Side-chain swaps in a minibinder against a bacterial adenosyltransferase

The target was a bacterial S-adenosyl-L-methionine hydroxide adenosyltransferase.

Target sequence: MAIITLTSDWGTSDYYLAAVKGTILSQLPDAVIIDISHHIKQFDIEAAAFTVRNSYKSFPPGTIHIVSVNTEESIEHPHIAIRSGDHFFIGTDNGIFSMILGDAIDEAAEIDIPQDSDFFTFSTRDRFVKAAVQLSKGVPVASLGEPREKITHKLLFEPVTGTDHLKGMVMHIDAYENAITNIPYKLFKEIRKQRPFEIYFAGYRLQKIQTGYMDVGVADLLAIFGTHGMLEIAMNQGKAASLCGLERNTPVSIRFL

Starting binder sequence: MLRIKPDVTKKDLELFAEQFEKAYNYYKEAVASGASEEEVLDTIKYIIMVLDVFFEFDLEELQ

Computed backbone of the complex, before any changes:
């Protein structure tokens, strides 16, 4: 039984998702098709990568992840299949897989499967599904095309650290308008060494990290470490990003006292 | 003006050197790989961020 996940920026209003699912089922009638998200902002590979990175490990070994965000093929950005441990990934080598997997790539191949259509190119329906079907039948990644020695690397900047300072930035705004930063809990704990601290962002200041969103009053800002392991700025029953003007790359600084 | 921030220690200057080297290597890798202008500029912004943590500076002072 094949488990195939789908991630895209198509939304659910048009036919694209249904066509892909129908094509999968025509070749794998018993496939379990799971939607991770289809509401990624169009072409936003950073948001797609965050979403897949924080969800794919919850799926069983052998799961095949089709990622259809910014899928246009070029010499620099070929269609690829990847094995990372017991998981498989299919999409365009546009930097998204380096952000999902880091260095955890065991095999990669440029897909050379022909597309079916004389008139239209819909890479997910025409090529990615065929690659997924072959992987589900035990075909190795290396059999899908030419080896891909190095995938496109897209840098994820780490926080800058000093003995009394930690400076990071917002990396993702989630559906609740929480601003998720690149500041890991482990790094924060290592530098803090039990000291009081102040968190600064967009002209605001917080002096505590909460354990729950309800630990502050309604419409109050809070800082919290989420299940993703990163510091996030949120508002109890409110929209922190809109209120504070937070967006990707907004600086977030912590001073340890 | 150009100065080391008042609370920056000798240990902090060592952390600066390590992180500056890493930031510079990001820039070199971006240029060598033919990365987009936006990606190259992102590495420059990161270098500036590293400098800003440890130093106070004014571009006019560097003339």
């Amino acid at each position: 039984m094949a488990i195939i996940t789908l991630t895209s920026d198509w939304g659910t209003s048009d036919y694209y998702l249904a066509a892909v699912k129908g094509t999968i089922l025509s070749q794998l009638p018993d496939a379990v098709i799971i939607d991770i998200s289809h509401h990624i902002k169009q072409f936003d590979i950073e948001a797609a990568a965050f979403t897949v990175r924080n969800s794919y490990k919850s799926f069983p070994p052998g799961t095949i992840h089709i990622v259809s965000v910014n899928t246009e093929e070029s010499i620099e950005h070929p269609h690829i299949a990847i094995r990372s441990g017991d998981h498989f990934f299919i999409g365009t080598d546009n930097g998204i897989f380096s952000m999902i997997l880091g260095d955890a790539i065991d095999e990669a191949a440029e897909i050379d499967i022909p597309q079916d259509s004389d008139f239209f190119t819909f890479s997910t329906r025409d090529r990615f599904v065929k690659a997924a079907v072959q992987l589900s039948k035990g075909v190795p990644v290396a059999s899908l095309g030419e080896p891909r020695e190095k995938i496109t690397h897209k840098l994820l900047f780490e926080p800058v650290t000093g003995t009394d300072h930690l400076k990071g930035m917002v990396m993702h705004i989630d559906a609740y308008e929480n601003a998720i930063t690149n500041i890991p809990y482990k790094l924060f704990k290592e530098i803090r060494k039990q000291r009081p601290f102040e968190i600064y962002f967009a002209g605001y200041r917080l002096q505590k990290i909460q354990t729950g969103y309800m630990d502050v009053g309604v419409a109050d800002l809070l800082a919290i470490f989420g299940t993703h392991g990163m510091l996030e700025i949120a508002m109890n029953q409110g929209k922190a990003a809109s209120l504070c003007g937070l967006e990707r790359n907004t600086p977030v600084s912590i001073r340890f006292l | 003006m150009l100065r080391i921030k008042p609370d920056v220690t000798k240990k902090d200057l060592e952390l600066f050197a390590e992180q500056f080297e890493k930031a510079y290597n990001y820039y070199k890798e971006a240029v060598a790989s033919g990365a987009s202008e936006e990606e190259v500029l992102d590495t420059i912004k990161y270098i500036i961020m590293v400098l800003d943590v440890f130093f106070e500076f004014d571009l006019e002072e560097l003339q």

All structures and effects on binding were obtained by computation, and none by experiment.

The first mutant, Q19M, replaced binder Gln19 in helix 1, which lay against target Val160 and hydrogen-bonded to Thr161, including its backbone. It behaved in the predictions as a severely compromised binder, and the starting sequence remained the working design. No reliable complex was obtained. Methionine cannot reproduce the amide's hydrogen bonds, which may explain the loss.

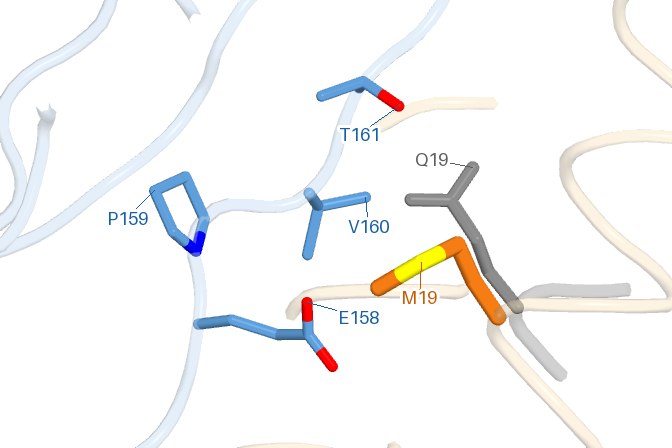
Q19M near target Glu158, Val160 and Thr161, with the old side chain in gray, the new one in orange and target residues in blue. Throughout, dashed lines are the polar contacts of just the one model drawn; the text counts only contacts that most of the models share.

Y46I altered helix 2, where binder Tyr46 rested on target Phe157 and Val160 and hydrogen-bonded to the Glu158 backbone. There was reason to expect much weaker binding, and the swap was dropped. The binder again could not be placed with confidence. A short, branched side chain probably could not cover the surface spanned by the ring.

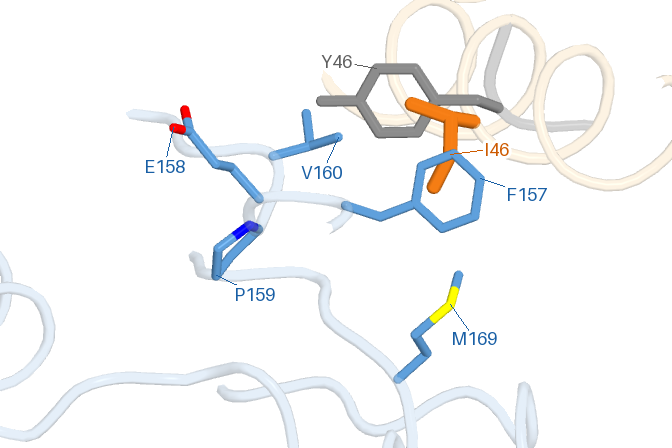
Y46I with target Phe157, Glu158, Val160 and Met169.

T43F replaced binder Thr43, a helix 2 residue that only grazed target Leu155 and Phe157. The mutant was predicted to bind less avidly than the working design and was discarded. Phe43 merely brushed Leu155, so its bulk bought no packing, although the contacts did not show why binding should suffer.

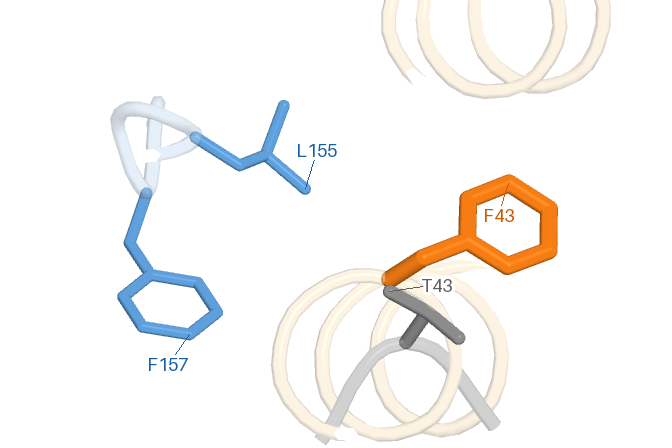
T43F beside target Leu155 and Phe157.

D58Y changed binder Asp58, which lay late in helix 2 and had no lasting contact with the target. The computed verdict was improvement, and this mutant became the working design. Tyr58 packed against target His165, plausibly extending the interface. The salt bridges also shifted, with target Lys154 passing from binder Glu39 to Asp42, and target Lys167 from binder Asp52 to Glu56. Binder Tyr46 left target Val160, and binder Lys5 approached the like-charged target Arg255. The gain could therefore have reflected a wider adjustment of the complex.

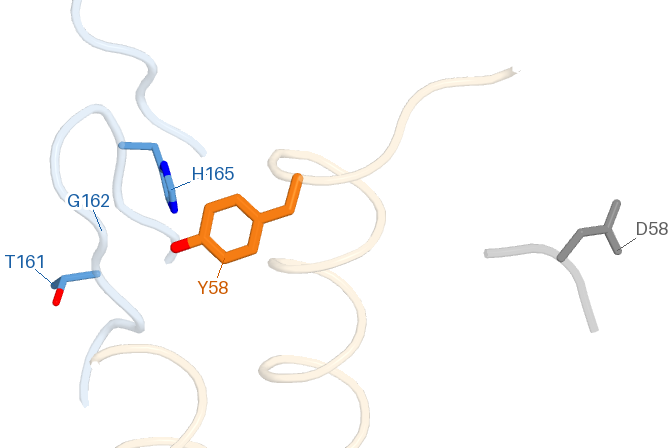
D58Y near target Thr161, Gly162 and His165, with the old binder laid onto the new pose.

Y46W was made at binder Tyr46, which now contacted target Phe157 and the Glu158 backbone. The predicted outcome was essentially no change, and tyrosine was retained. Trp46 lay against target Leu155 and Phe157 without the backbone hydrogen bond. Together with the isoleucine result, this suggested that a broad aromatic face was what mattered.

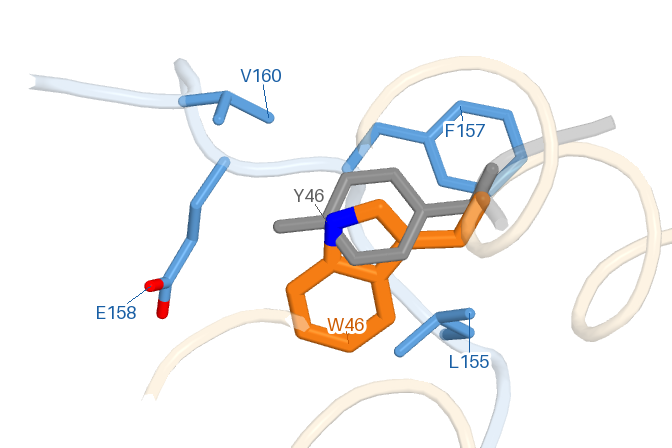
Y46W with target Leu155, Phe157, Glu158 and Val160.

Y26K replaced binder Tyr26 of helix 1, which leaned on target Leu155. Binding was expected to stay about the same, and the swap was not kept. Lys26 also reached Leu155, presumably using the hydrocarbon part of its side chain in place of the ring.

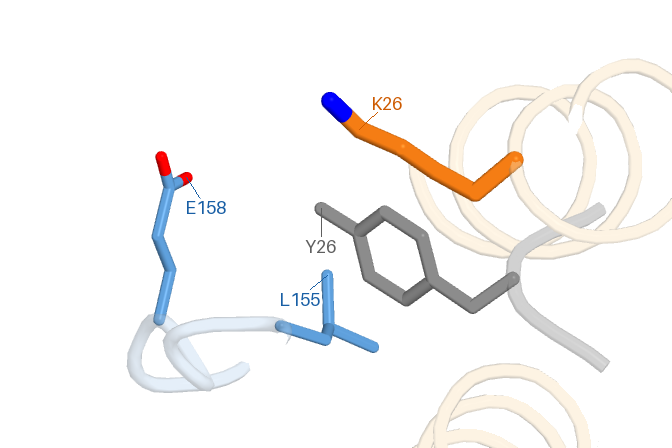
Y26K near target Leu155 and Glu158.

Y26L put a branched aliphatic residue at the same contact between binder Tyr26 and target Leu155. The variant was modelled as equivalent to the working design, which was left unchanged. Leu26 preserved the contact, implying that a modest nonpolar surface sufficed here.

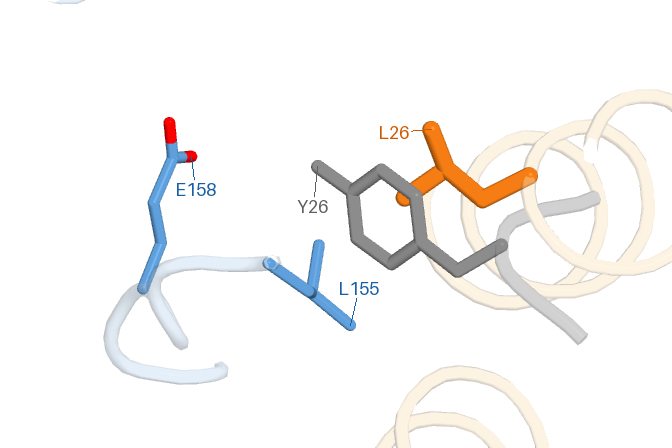
Y26L near target Leu155 and Glu158.

V53F enlarged binder Val53, which sat in helix 2 against target Val160 and Lys167. There were grounds to expect stronger binding, and the swap joined D58Y in the working design. Phe53 kept both contacts and added target Thr161, His165 and Leu166, apparently filling space that valine could not reach. Elsewhere, binder Tyr46 gained target Leu155, while binder Met49 and Tyr58 lost their packing on target Lys167 and His165, respectively.

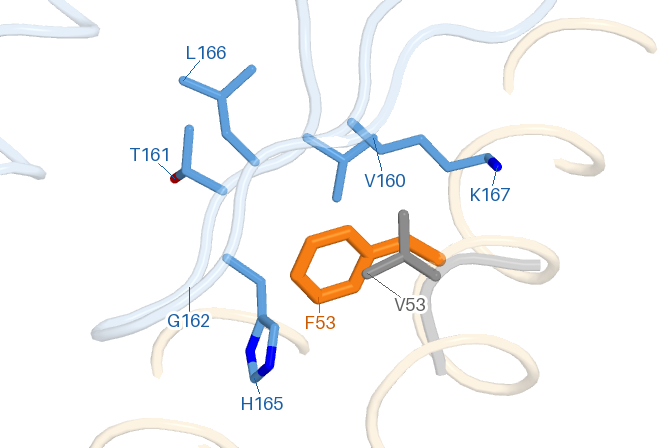
V53F among target Val160, Thr161, His165, Leu166 and Lys167.

Y26F removed the hydroxyl from binder Tyr26, still resting on target Leu155. The mutant was predicted to bind much as the working design did and was not adopted. Phe26 held the same contact, and binder Lys11 and Asp12 gained packing on target Thr163 to no evident benefit. With lysine, leucine and phenylalanine all tolerated, position 26 appeared undemanding.

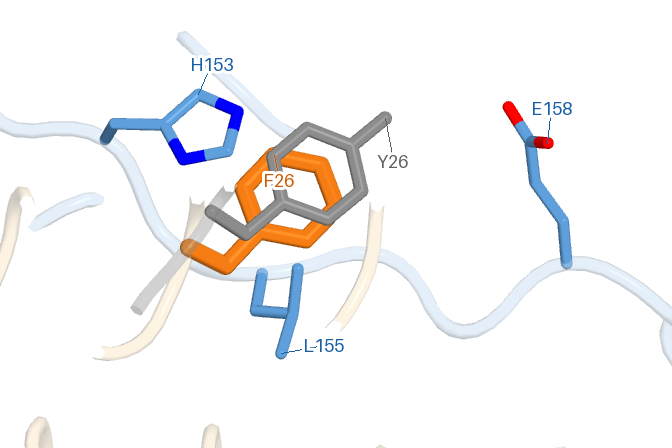
Y26F with target His153, Leu155 and Glu158.

M49F replaced binder Met49 in helix 2, which covered target Phe157, Pro159, Val160, Gly168 and Met169. The modelled verdict for binding was improvement, so the working design became D58Y+V53F+M49F. Phe49 exchanged Pro159 for Lys167 and kept the other partners, while binder Lys11 settled against target Thr163. A rigid, flat ring probably suited this largely nonpolar patch better than a flexible chain, particularly where Gly168 left room for a close approach.

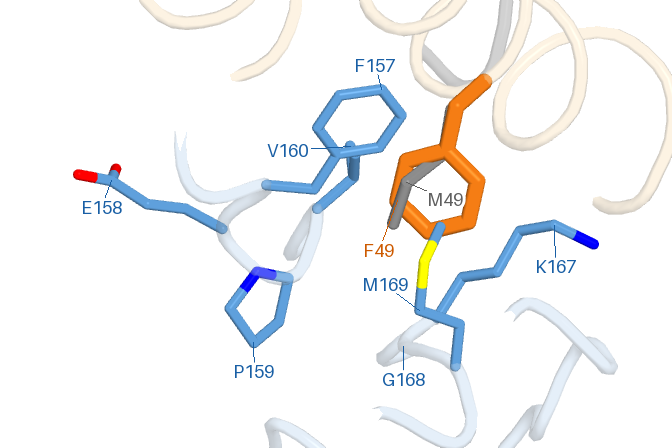
M49F over target Phe157, Pro159, Val160, Lys167, Gly168 and Met169.

E56D shortened binder Glu56 in helix 2, which formed a salt bridge with target Lys167 and a hydrogen bond with Ser253. The computed outcome was no real change, and glutamate stayed. Asp56 kept the salt bridge but not the hydrogen bond. Binder Phe57 and Lys5 both lost their contacts with target Arg255, one probably helpful and the other repulsive. The conserved charge pair may have been sufficient.

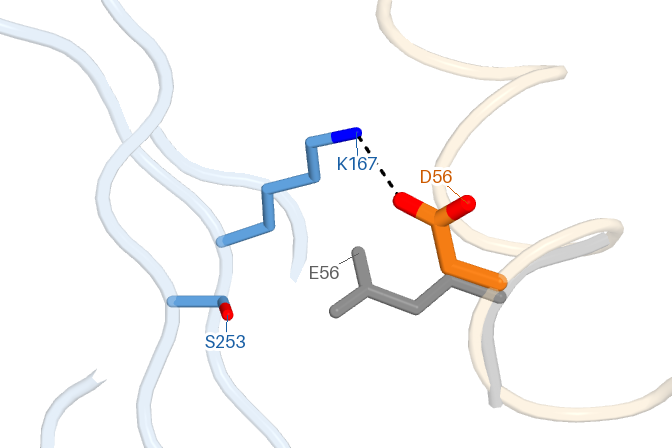
E56D with target Lys167 and Ser253.

Y58T was introduced at binder Tyr58, by now only in glancing contact with target Gly162 and His165. Binding was predicted to weaken sharply, and the swap was rejected. Thr58 made no persistent contact. Binder Gln19 lost a hydrogen bond to target Thr161, and the salt bridge to target Lys167 reverted from binder Glu56 to Asp52. Binder Phe53 and Phe54 gained target Gly162 and Val160, respectively. Tyrosine thus seemed to influence how the whole binder sat, although its sparse contacts did not explain how.

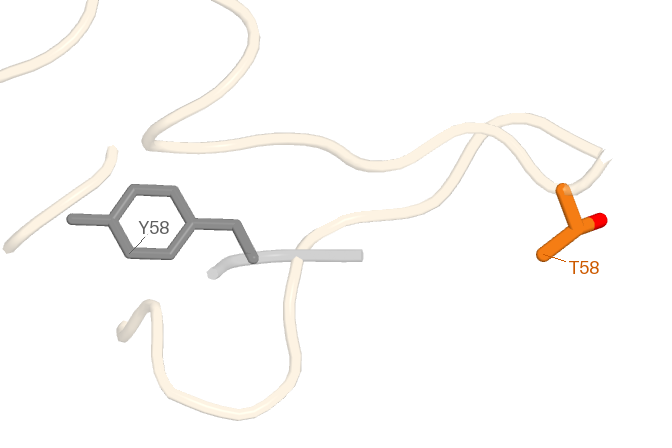
Y58T, with the old binder laid onto the new pose and no target residue near enough to draw.

Q19R replaced binder Gln19, which still touched target Val160 and hydrogen-bonded to Thr161. The variant behaved computationally as an equivalent binder and was not carried forward. Arg19 gave up the Thr161 bonds but stayed on Val160 and formed a salt bridge with target Glu158, which also gained a hydrogen bond from binder Tyr26. One polar anchor had apparently substituted for another. Methionine could offer neither, although it had been tried in the starting design.

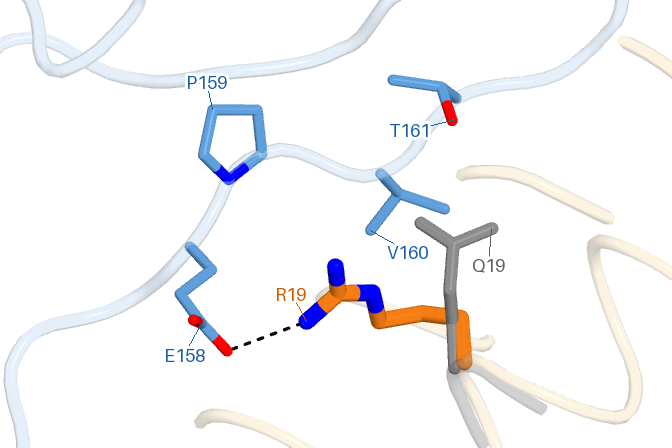
Q19R near target Glu158, Val160 and Thr161.

I44V trimmed binder Ile44, a helix 2 residue with no sustained target contact. There was reason to expect neither stronger nor weaker binding, and isoleucine was kept. Val44 likewise stayed clear of the target, as was reasonable for a conservative swap outside the interface.

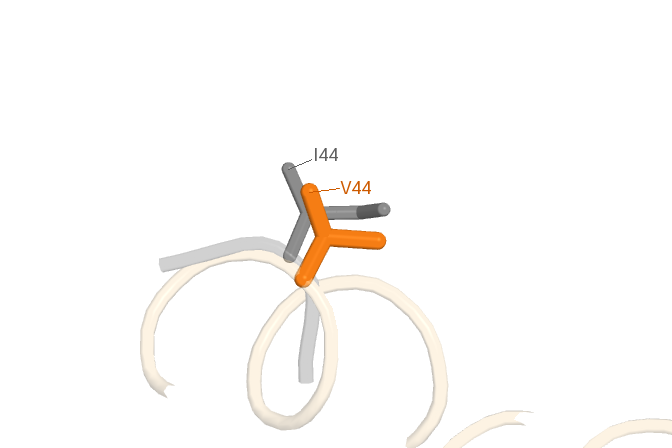
I44V, with no target residue near enough to draw.

Y46F removed the hydroxyl of binder Tyr46, which packed against target Leu155, Phe157 and Glu158 and hydrogen-bonded to the Glu158 backbone. The mutant was expected to bind about as well as the working design and was set aside. Phe46 retained the packing without the hydrogen bond. Binder Tyr26 gained a bond to target Glu158, perhaps in compensation, and binder Lys11 left target Thr163. As with tryptophan, the ring appeared more important than the hydroxyl.

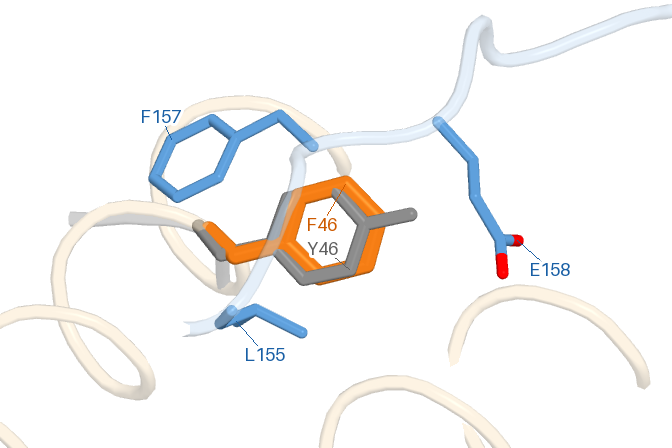
Y46F with target Leu155, Phe157 and Glu158.

D12L replaced binder Asp12 in helix 1, which hydrogen-bonded to target Thr163, including its backbone. The predicted verdict was severe impairment, and aspartate was retained. The binder adopted a different pose, with Leu12 against target Phe157. Leucine cannot accept hydrogen bonds, so the swap probably removed an anchor that held helix 1 in register with the target loop.

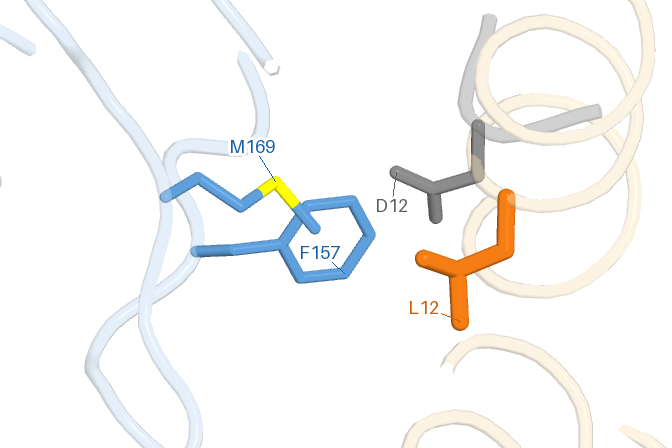
D12L with target Phe157 and Met169, the old binder laid onto the new pose.

Y58E put an acidic residue in place of binder Tyr58, which skimmed target Gly162 and His165. The modelled outcome was a steep decline, and the working design stood. Glu58 found no stable partner, and the interface rearranged as it had with threonine, including the losses at binder Gln19 and Glu56. Since neutral threonine also fared badly, the missing ring was a likelier cause than the added charge.

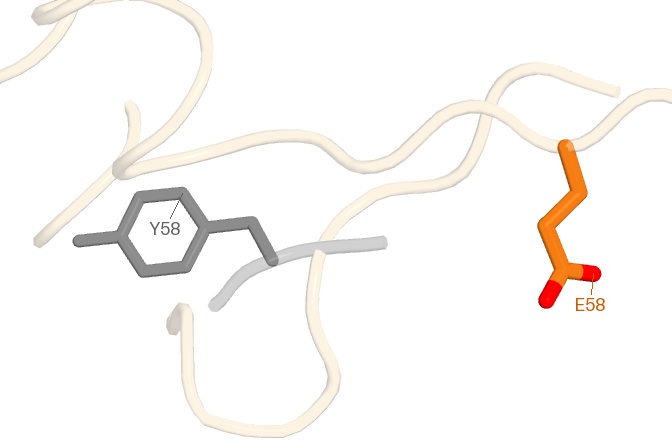
Y58E, with the old binder laid onto the new pose and no target residue near enough to draw.

The best design overall was M49F+V53F+D58Y. It had a confidently modelled interface and was predicted to bind far better than the starting binder.

Final binder sequence: MLRIKPDVTKKDLELFAEQFEKAYNYYKEAVASGASEEEVLDTIKYIIFVLDFFFEFYLEELQ

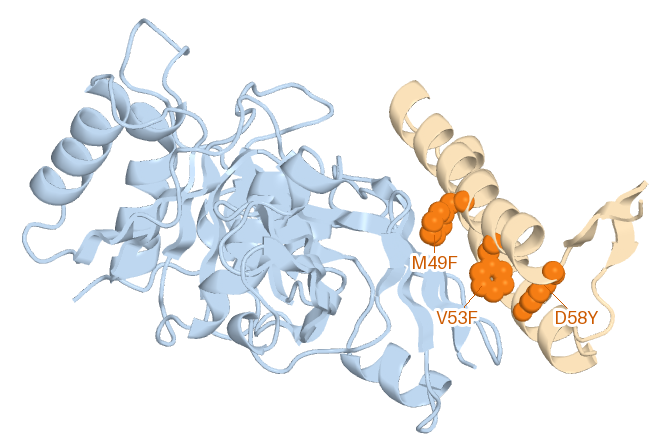
The final complex, with the target in pale blue, the binder in pale orange and the side chains that differ from the start as orange spheres.

Overall, the predictions favored aromatic side chains along binder helix 2, facing the target loop and strand from Leu155 to Met169. Phenylalanine was preferred at position 49, over target Phe157, Val160 and Met169, and at position 53, between target Val160 and the His165 to Lys167 stretch. Position 46 accepted any of the three aromatics tried, while position 58 favored tyrosine despite its light contact. Polar anchors flanked this packing: binder Asp12 to target Thr163, binder Gln19 to target Thr161 (or Arg19 to Glu158), and either acidic residue at binder position 56 to target Lys167. Binder position 26 was permissive, and position 44 tolerated a slight trim. The predictions argued against nonpolar replacements at binder positions 12 and 19, against losing the ring at 46 or 58, and against phenylalanine at 43, where it found no additional surface to pack on.